Reading a Mixed Surface: Designing a Helical Binder Against a Flavobacterium G Domain

The problem at this site is one of mixed chemistry. The target is the Tr-type G domain-containing protein from Flavobacterium, and the sequence here may be only one domain of it. The patch of interest has a greasy middle, with Ile35, Ile37, Phe59, Met61 and Ile71. Around it sit charged side chains, among them Lys55, Glu67, Arg70, Glu74 and Glu77, and a loop at Thr32 and Cys33 that offers backbone for hydrogen bonding. A binder has to cover the grease without stranding the charges.

Here is the chain of the target: MKIIALIGKDHCGKTTTLNIVHDLMLENGKSTCKITIGNPIYKDFSDIVDFKTLKIAFFTMGDYSLETTRIIKEYKEFNVDILILASNTKFVNPIKLIEKYDHLLVKKTIDTTNTETGKIAVNNSDAKIIFSLI

And here is the 91-residue minibinder we start from: DFSEPLERLSRLAEEAGREIIAEAKERGLSEKSLRKLERAQRRYKRKALKRFVEYLKENPDADPEAANFMGDVFLSIMMHRLREKADELAA

Predicted structure:
Amino acid sequence: MKIIALIGKDHCGKTTTLNIVHDLMLENGKSTCKITIGNPIYKDFSDIVDFKTLKIAFFTMGDYSLETTRIIKEYKEFNVDILILASNTKFVNPIKLIEKYDHLLVKKTIDTTNTETGKIAVNNSDAKIIFSLI
Amino acid sequence: DFSEPLERLSRLAEEAGREIIAEAKERGLSEKSLRKLERAQRRYKRKALKRFVEYLKENPDADPEAANFMGDVFLSIMMHRLREKADELAA
């Protein structure tokens, strides 16, 4: 299982970015089990997408250390090909576990303009980078 | 003592299972295949509940919000397994 981890602090646009990656993937893939997790306002989700011949899992809730480590174990046991997740920079243990896998760490780009247009631009850019790594 | 999150997962897993089996019936799976799918649903539901209990035992002080969304993730995995089984039976 390969892990692509979007790394960043609270409220830096990780969930929005992974929603964009998921939207890009569904242009040529099939959502099989998408479920909203946590408060619906934040649009955190989990899903497994059938993309080409690959089984690609999403887990966007990056603010829970123990839950993230459990999810990695469950998706590995389920024979997921690629796990795309968000992880907060403050958590050491999830990052240590991720580093035991074939992995890519993608640092969230932070908008410096403090505008909605600027936030959208950096999130779209990061999403395209993550999608290119699949 | 089983908590409200465990009962919630059991109910949602049963409901999602019925929906997936109804979809398979509309796709034209045979009665024999639908019976196999119903057995798979019960097995996958038990596994989801077992995995959730394992999580709760590992995390006795889990945030209630975290326990709920972990239940939703186990439900999501069960749903994928059941749909994958339906596709196998349709082939």

The structures are models, and every effect on binding is a prediction made by scoring those modelled interfaces, not a laboratory measurement.

The binder meets the target with its second and third helices. Helix 2 brings charged residues such as Arg51, Glu54 and Glu58 to the target's Arg70, Glu74 and Glu77. Helix 3 lays Phe69, Met70 and Val73 over the nonpolar middle, while His80 and Arg83 reach the Thr32 loop. This design is the first current lead, and each step changes whatever lead stands at that moment.

The first step combines R51Y and N59W. In the lead, Arg51 on helix 2 forms salt bridges with the target's Glu74 and Glu77, although it also sits near the like-charged Arg70. Asn59, in the loop before helix 3, rests on Leu66. The pair is predicted to be strongly harmful, and the starting design remains the lead. The model no longer places either new side chain with confidence. A likely contributor is the loss of arginine's positive charge opposite two glutamates, but the two substitutions are not separated.

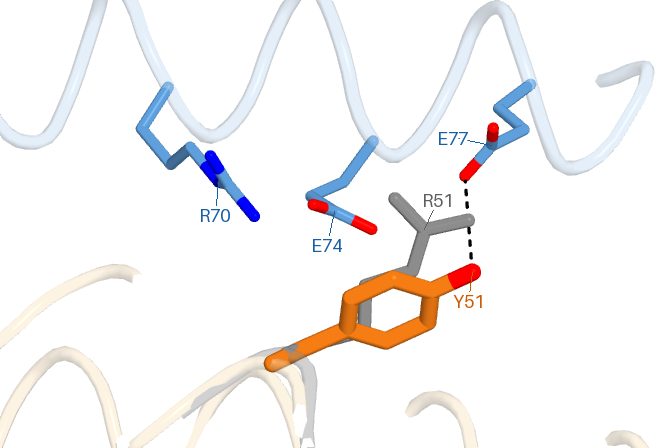
Close-up of R51Y, with the old side chain gray, the new one orange, and the target's Arg70, Glu74 and Glu77 blue. Each close-up shows one of several predicted models, with close polar atoms joined by dashes; some don't hold up in repeat predictions, and the text doesn't count them.

The next step is M70I alone. Met70 on helix 3 covers the target's Glu67, Arg70 and Ile71. The calculation sees essentially no change, so the lead stays put. Ile70 touches the same three residues, which suggests that one medium-sized nonpolar side chain can stand in for another here. A few contacts elsewhere fade, including the salt bridge from Glu54 to Arg70, without a visible penalty.

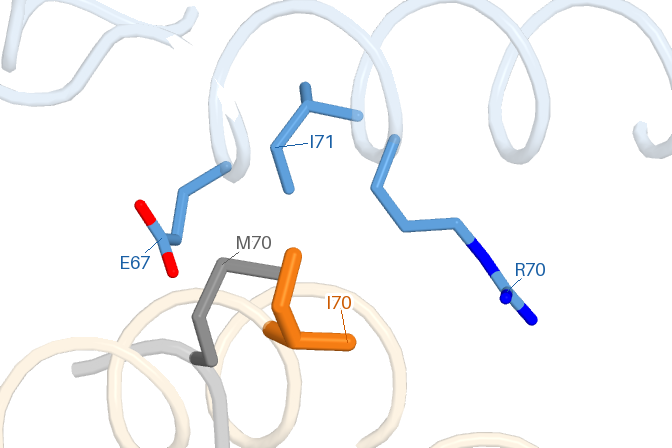
Close-up of M70I beside the target's Glu67, Arg70 and Ile71.

Now three substitutions arrive together: Y55H, V73R and R83L. Tyr55 on helix 2 hydrogen-bonds to Glu67 and lies against it. Val73, mid-helix 3, sits on Phe59 and Ile71, and Arg83 hydrogen-bonds to the backbone of Thr32. The set is predicted to destabilize the complex, and the lead is unchanged. His55 loses steady contact, Arg73 turns to Cys33, Ile35, Ser46 and Tyr75, and Leu83 ends up against Tyr64. The binder also sits differently on the target. Putting a charge where valine met nonpolar residues may contribute, but the shifted pose prevents a clean assignment.

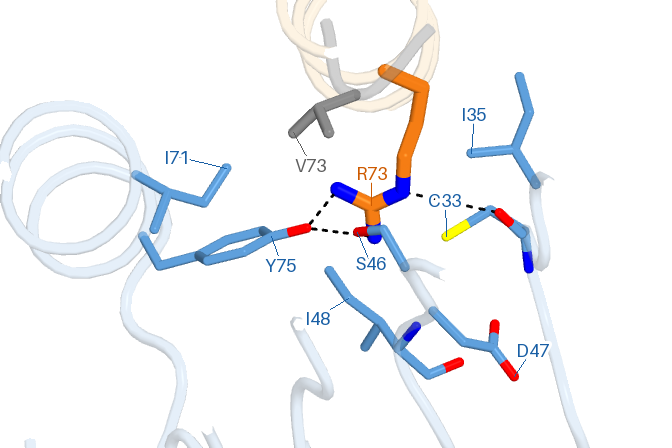
Close-up of V73R, with the target's Cys33, Ile35, Ser46, Asp47, Ile48, Ile71 and Tyr75.

Next comes D72L. Asp72 on helix 3 lies against the target's Ile35, an acid beside a greasy neighbor. Does leucine suit it better? The substitution is disfavored by the calculation, and the lead holds. Leu72 still touches Ile35, and Met79 joins it there, but Ser76 loses its hydrogen bond to the backbone of Cys33 and helix 2 loses contacts with Glu67 and Arg70. Those losses may outweigh the added nonpolar surface.

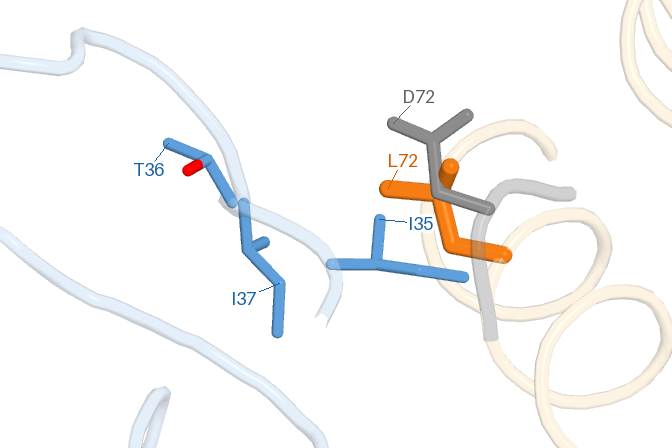
Close-up of D72L near the target's Ile35, Thr36 and Ile37.

This step pairs F69Y with D72M. Phe69 on helix 3 spans Ile37, Phe59, Met61, Tyr64 and Glu67 of the target, and Asp72 again faces Ile35. Together they are predicted to be harmless, with no meaningful gain, so neither is carried forward. Tyr69 keeps Ile37, Met61 and Tyr64 but gives up Phe59 and Glu67; Met72 stays on Ile35. An aromatic ring is retained at position 69, which may be why so much of that contact survives.

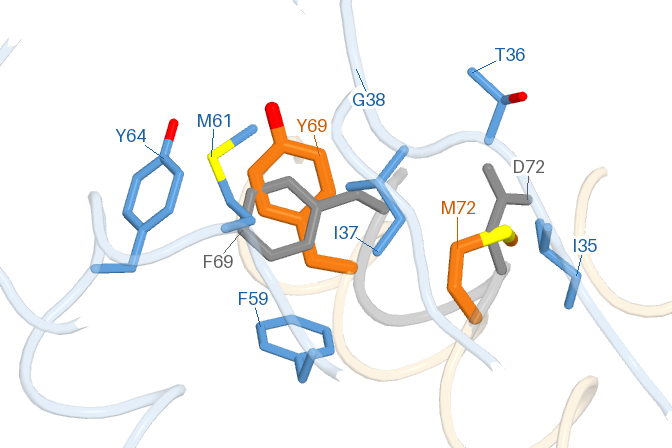
Close-up of F69Y and D72M, with the target's Ile35, Thr36, Ile37, Gly38, Phe59, Met61 and Tyr64.

R83W stands alone in the following step. Arg83, near the end of helix 3, hydrogen-bonds to the backbone of the target's Thr32. Tryptophan here is expected to hurt, and the lead is retained. Trp83 lies against Thr32 but no longer makes the hydrogen bond, so surface contact seems a poor exchange for that polar link. His80 also lets go of Cys33.

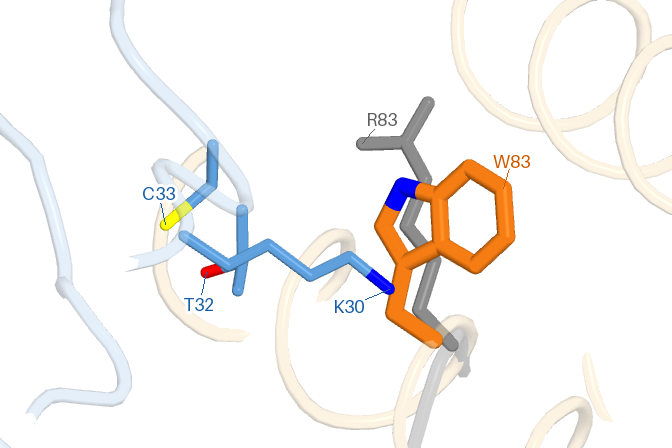
Close-up of R83W, with the target's Lys30, Thr32 and Cys33.

Then a triple: E54D, Y55N and V73L. In the lead, Glu54 pairs with Arg70, Tyr55 meets Glu67 by hydrogen bond and contact, and Val73 covers Phe59 and Ile71. This combination is predicted to stabilize the complex, and all three substitutions enter the current lead. Asp54 has no steady contact and Asn55 only grazes Arg70 and Glu74. Leu73 reaches Ile71, Glu74 and Tyr75, while the backbone of Glu58 now hydrogen-bonds to Arg70. Leucine's larger nonpolar surface could help, but the contacts do not tell us which substitution earns the gain.

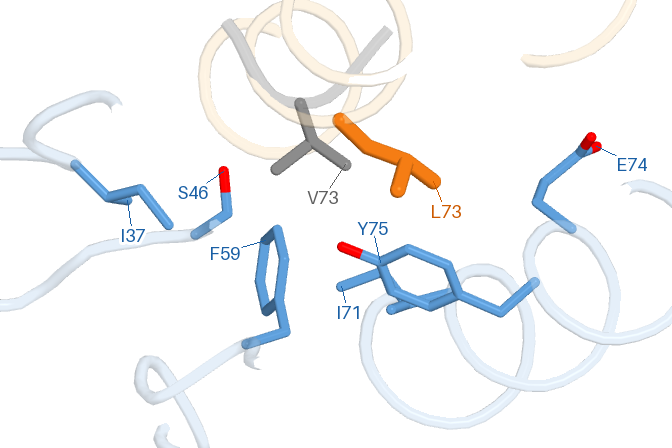
Close-up of V73L, with the target's Ile37, Ser46, Phe59, Ile71, Glu74 and Tyr75.

On that lead we try F69I. Phe69 now touches the target's Ile37, Met61 and Tyr64. The change is favored by the calculation, and Ile69 joins the lead. It trades Ile37 for Phe59, keeps Met61 and Tyr64, and leaves Leu73 touching Phe59 as well. A smaller, still nonpolar side chain may fit this crowded patch more easily. Arg51 loses its salt bridge with Glu77 in this model, yet the overall prediction improves.

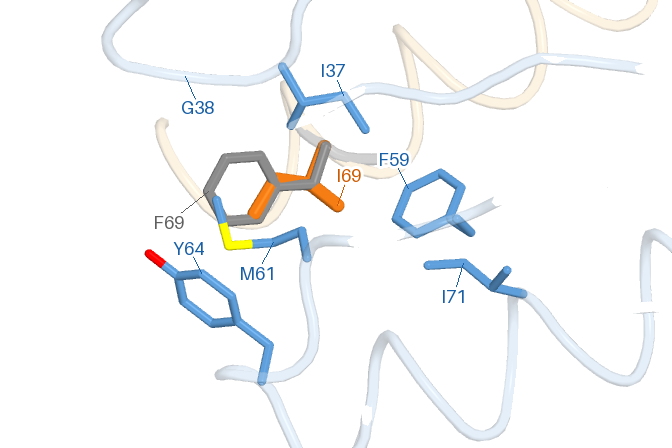
Close-up of F69I among the target's Ile37, Gly38, Phe59, Met61, Tyr64 and Ile71.

We move to the Thr32 loop with H80N and R83M. His80 on helix 3 hydrogen-bonds to Thr32 and also touches Cys33, Ile48 and Phe78. Arg83 hydrogen-bonds to the backbone of Thr32 and rests against that residue. The pair is predicted to be severely harmful, and the lead keeps both original residues. Neither replacement has a reliable placement. Losing histidine's ring and arginine's polar, charged end together plausibly weakens the hold on this loop, though neither loss is isolated.

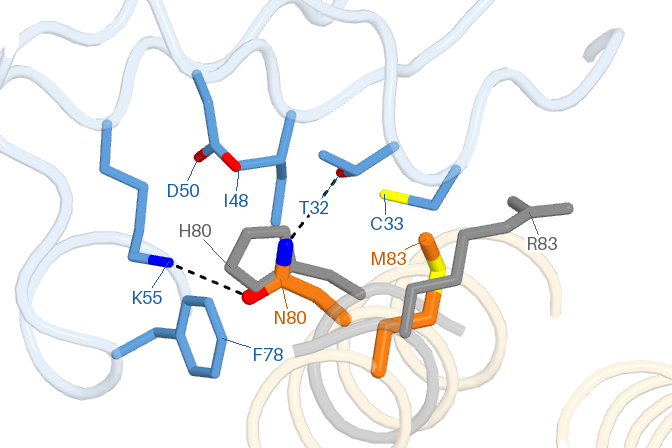
Close-up of H80N and R83M, with the target's Thr32, Cys33, Ile48, Asp50, Lys55 and Phe78.

R83E tests position 83 by itself again. Arg83 has the same hydrogen bond and contact at Thr32 as before. Glutamate is predicted to be harmful, and Arg83 stays. Glu83 only skims Thr32 and the hydrogen bond to its backbone is gone, the same loss seen with tryptophan, which makes that bond the likeliest reason.

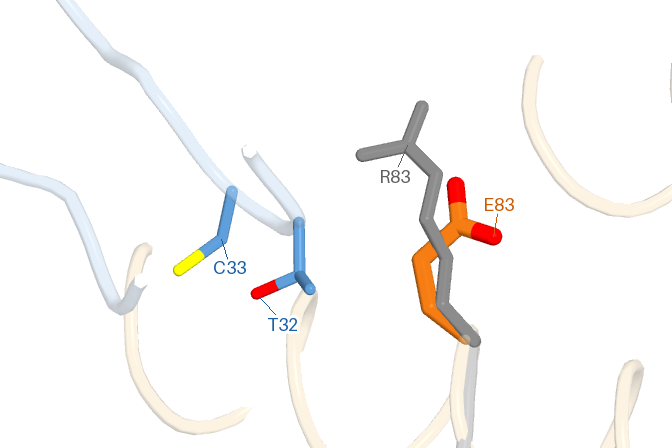
Close-up of R83E beside the target's Thr32 and Cys33.

Another triple follows: N59H, S76I and R81N. Asn59 sits on Leu66 and hydrogen-bonds to Glu67. Ser76 on helix 3 touches Cys33 and Ile35 and hydrogen-bonds to the backbone of Cys33, while Arg81 lies on Phe78. Together they are expected to hurt badly, so the lead is untouched. His59 shifts to Arg70. Ile76 gains contact with Ser46 and Ile48 but cannot replace serine's side-chain hydrogen bond, a plausible part of the cost. Asn81 still meets Phe78.

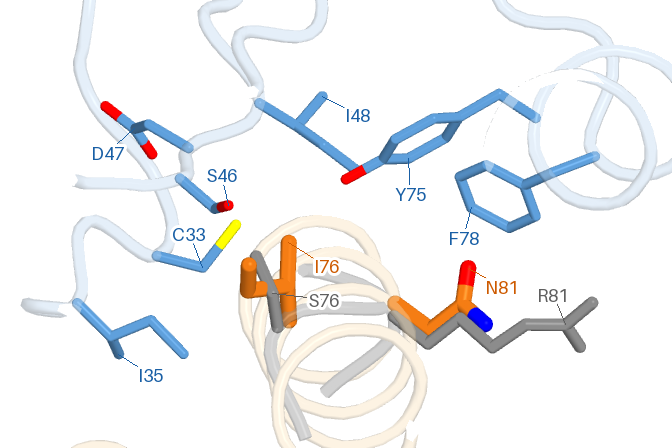
Close-up of S76I and R81N, with the target's Cys33, Ile35, Ser46, Asp47, Ile48, Tyr75 and Phe78.

E58D, N59R and D72E come next. The backbone of Glu58 hydrogen-bonds to Arg70, Asn59 holds Leu66 and Glu67, and Asp72 lies on Ile35. The calculation disfavors the trio, and the lead survives. Arg59 gains a salt bridge with Glu67 but also crowds the like-charged Arg70, which may offset the benefit. Asp58 barely reaches Arg70. Glu72 adds contact with Ile37 and a hydrogen bond to the backbone of Gly38, so more contacts do not guarantee a better prediction.

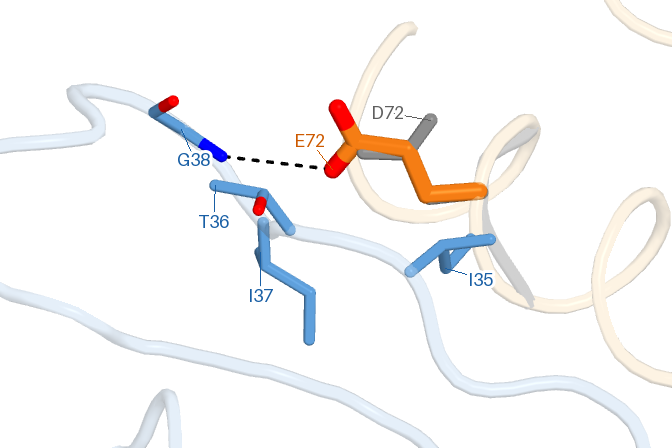
Close-up of D72E, with the target's Ile35, Thr36, Ile37 and Gly38.

The following step joins L73V to I77M. Leu73 touches the target's Phe59, Ile71, Glu74 and Tyr75; Ile77, one turn along helix 3, touches Phe78. The pair is predicted to be helpful, and both substitutions become part of the lead, returning position 73 to its starting valine. Val73 keeps all but Glu74, and Met77 reaches Glu74, Tyr75 and Phe78. Methionine's longer, flexible side chain may account for that wider reach, but the gain belongs to the pair.

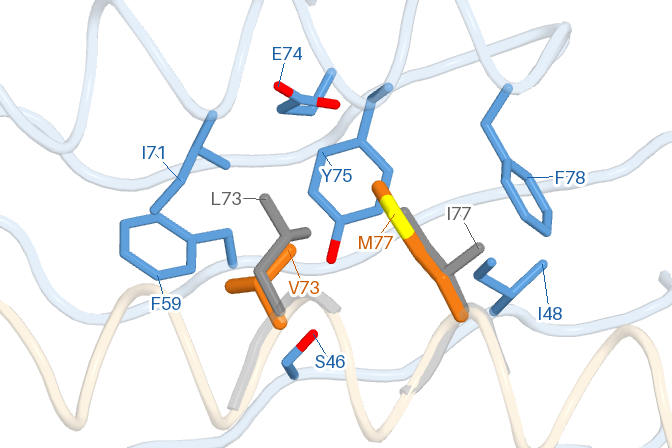
Close-up of L73V and I77M, with the target's Ser46, Ile48, Phe59, Ile71, Glu74, Tyr75 and Phe78.

Now I69E is combined with R83H. Ile69 sits on Phe59, Met61 and Tyr64, and Arg83 hydrogen-bonds to the backbone of Thr32. The result is predicted to destabilize the complex by a wide margin, leaving the lead as it was. His83 keeps the hydrogen bond. Glu69 loses Phe59 and touches Gly38, Met61 and Tyr64, so a negative charge in a largely nonpolar patch is a reasonable suspect, though not an isolated one.

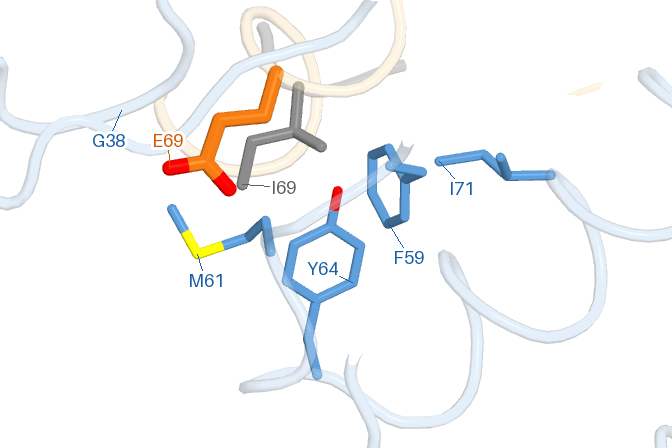
Close-up of I69E, with the target's Gly38, Phe59, Met61, Tyr64 and Ile71.

M79A is a single trim. Met79, late in helix 3, rests on the target's Cys33. Alanine is predicted to be severely harmful, and Met79 is kept. Ala79 still touches Cys33, but with much less nonpolar surface. His80 also loses its hold on Thr32 and Cys33, turning towards Asp50 and Lys55, so the damage seems to extend beyond the trimmed side chain.

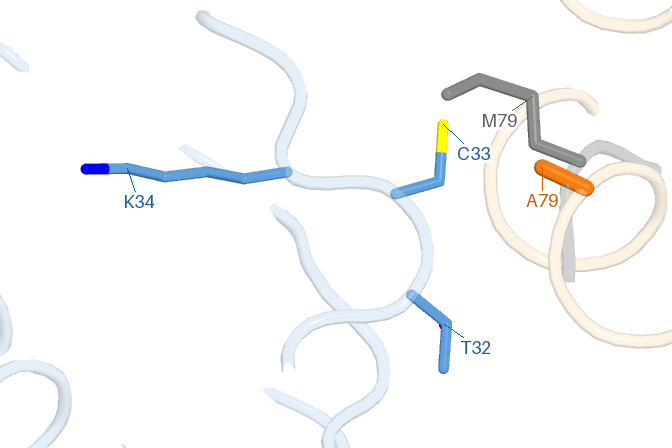
Close-up of M79A, with the target's Thr32, Cys33 and Lys34.

With F74Y, the question is whether a hydroxyl matters. Phe74 on helix 3 lies against the target's Glu74. The calculation calls this neutral, so phenylalanine remains. Tyr74 keeps the contact and adds a hydrogen bond to Glu74, yet that brings no clear predicted benefit. The contacts do not show why.

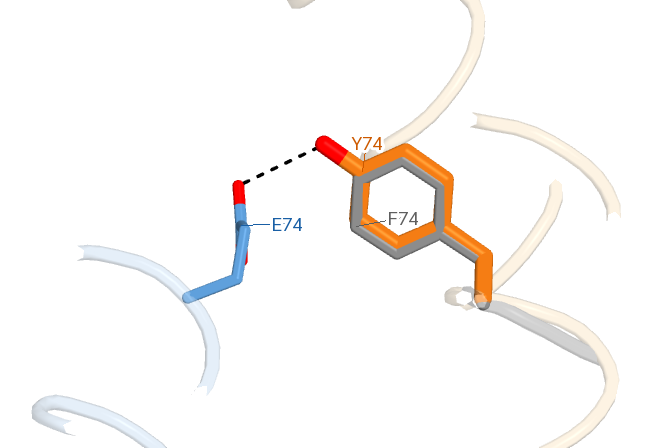
Close-up of F74Y beside the target's Glu74.

F74Y returns in company with R51S and H80I. Arg51 holds Glu74 and Glu77 by salt bridges, Phe74 rests on Glu74, and His80 binds Thr32 while touching Cys33, Ile48 and Phe78. This set is strongly disfavored by the calculation, and none of it is adopted. The model gives no dependable placement for the new side chains. Since F74Y alone is neutral, suspicion falls on losing arginine's charge, histidine's polar ring, or both.

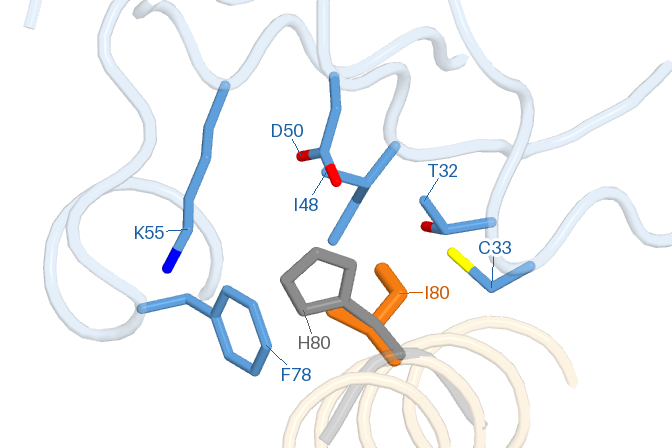
Close-up of H80I laid onto the earlier design's pose, with the target's Thr32, Cys33, Ile48, Asp50, Lys55 and Phe78.

The next trio is N59Q, D72Y and R81I. Asn59 touches Leu66 and hydrogen-bonds to Glu67, Asp72 lies on Ile35 and Ile37, and Arg81 lies on Phe78. Together they are expected to hurt, and the lead stands. Gln59 moves to Arg70, losing both earlier partners, which may matter. Tyr72 and Ile81 keep their neighbors, while Glu84 gives up its salt bridge with Lys55 and nears the like-charged Asp50.

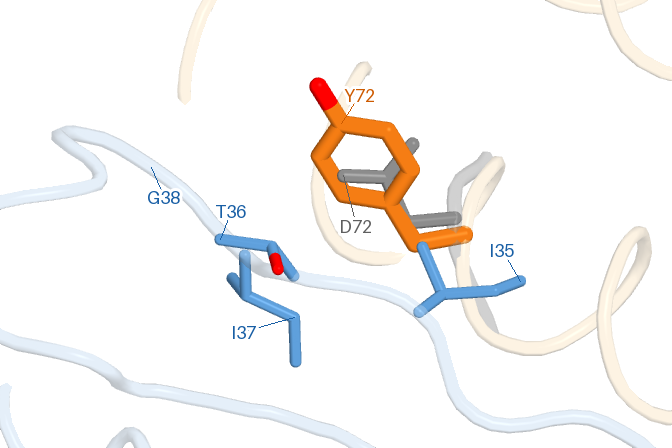
Close-up of D72Y, with the target's Ile35, Thr36, Ile37 and Gly38.

One more step pairs A66M with G71A. Ala66, at the start of helix 3's contact surface, touches Tyr64 and Glu67; Gly71 has no steady target contact. The pair is predicted to make no real difference, so the lead is kept. Met66 meets the same two residues and Ala71 still meets none. The larger side chain at 66 brings no new partner, consistent with the flat result.

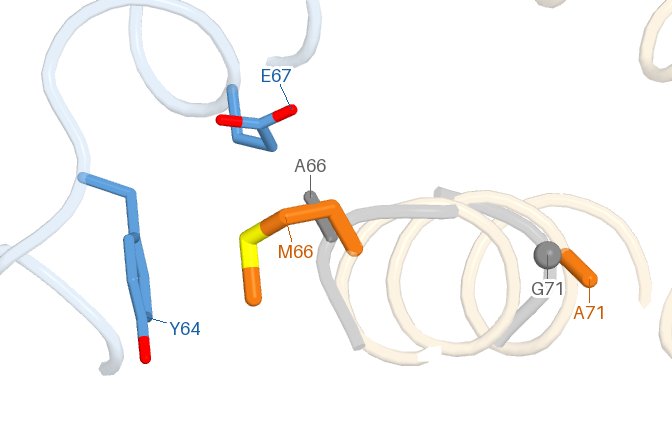
Close-up of A66M and G71A, with the target's Tyr64 and Glu67.

That was the last step. The best design overall is the lead set by L73V and I77M. It differs from the start by E54D, Y55N, F69I and I77M, and is predicted to bind far more favorably than the starting design: DFSEPLERLSRLAEEAGREIIAEAKERGLSEKSLRKLERAQRRYKRKALKRFVDNLKENPDADPEAANIMGDVFLSMMMHRLREKADELAA

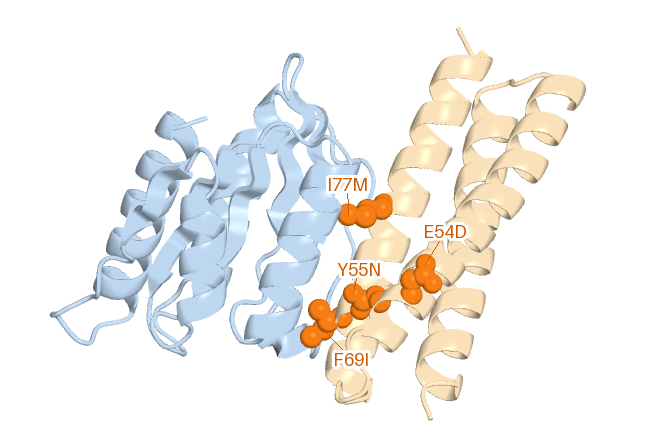
The whole final complex, with the target pale blue, the binder pale orange, and side chains that differ from the start shown as orange spheres.

What does this target want from a binder? The predictions favor a nonpolar stripe along helix 3. Position 69 does well with isoleucine over Phe59, Met61 and Tyr64; tyrosine is tolerated in a pair, and glutamate appears in a strongly harmful one. Position 70 accepts methionine or isoleucine. Valine at 73 and methionine at 77 work well together against Ile71, Tyr75 and Phe78, while arginine at 73 is suspect. Met79 deserves its bulk, since alanine alone is heavily penalized.

At the Thr32 loop, keep Arg83: tryptophan and glutamate each hurt on their own, and both lose the hydrogen bond to the backbone of Thr32. His80 and Ser76 also look worth keeping for their polar links, although their replacements were tested only in company. The same caution applies to Arg51, whose positive charge suits Glu74 and Glu77, and to Asn59, for which every replacement came in a harmful combination.

Finally, resist filling every apparent mismatch. Asp72 beside Ile35 looks wrong, yet leucine there is predicted to hurt, and no other replacement brought a gain. Phe74 can become tyrosine without clear benefit. The predictions favor nonpolar side chains of fitting size in the middle, retained polar anchors at the loop, and positive charge facing the glutamates. They give little support to adding contacts for their own sake.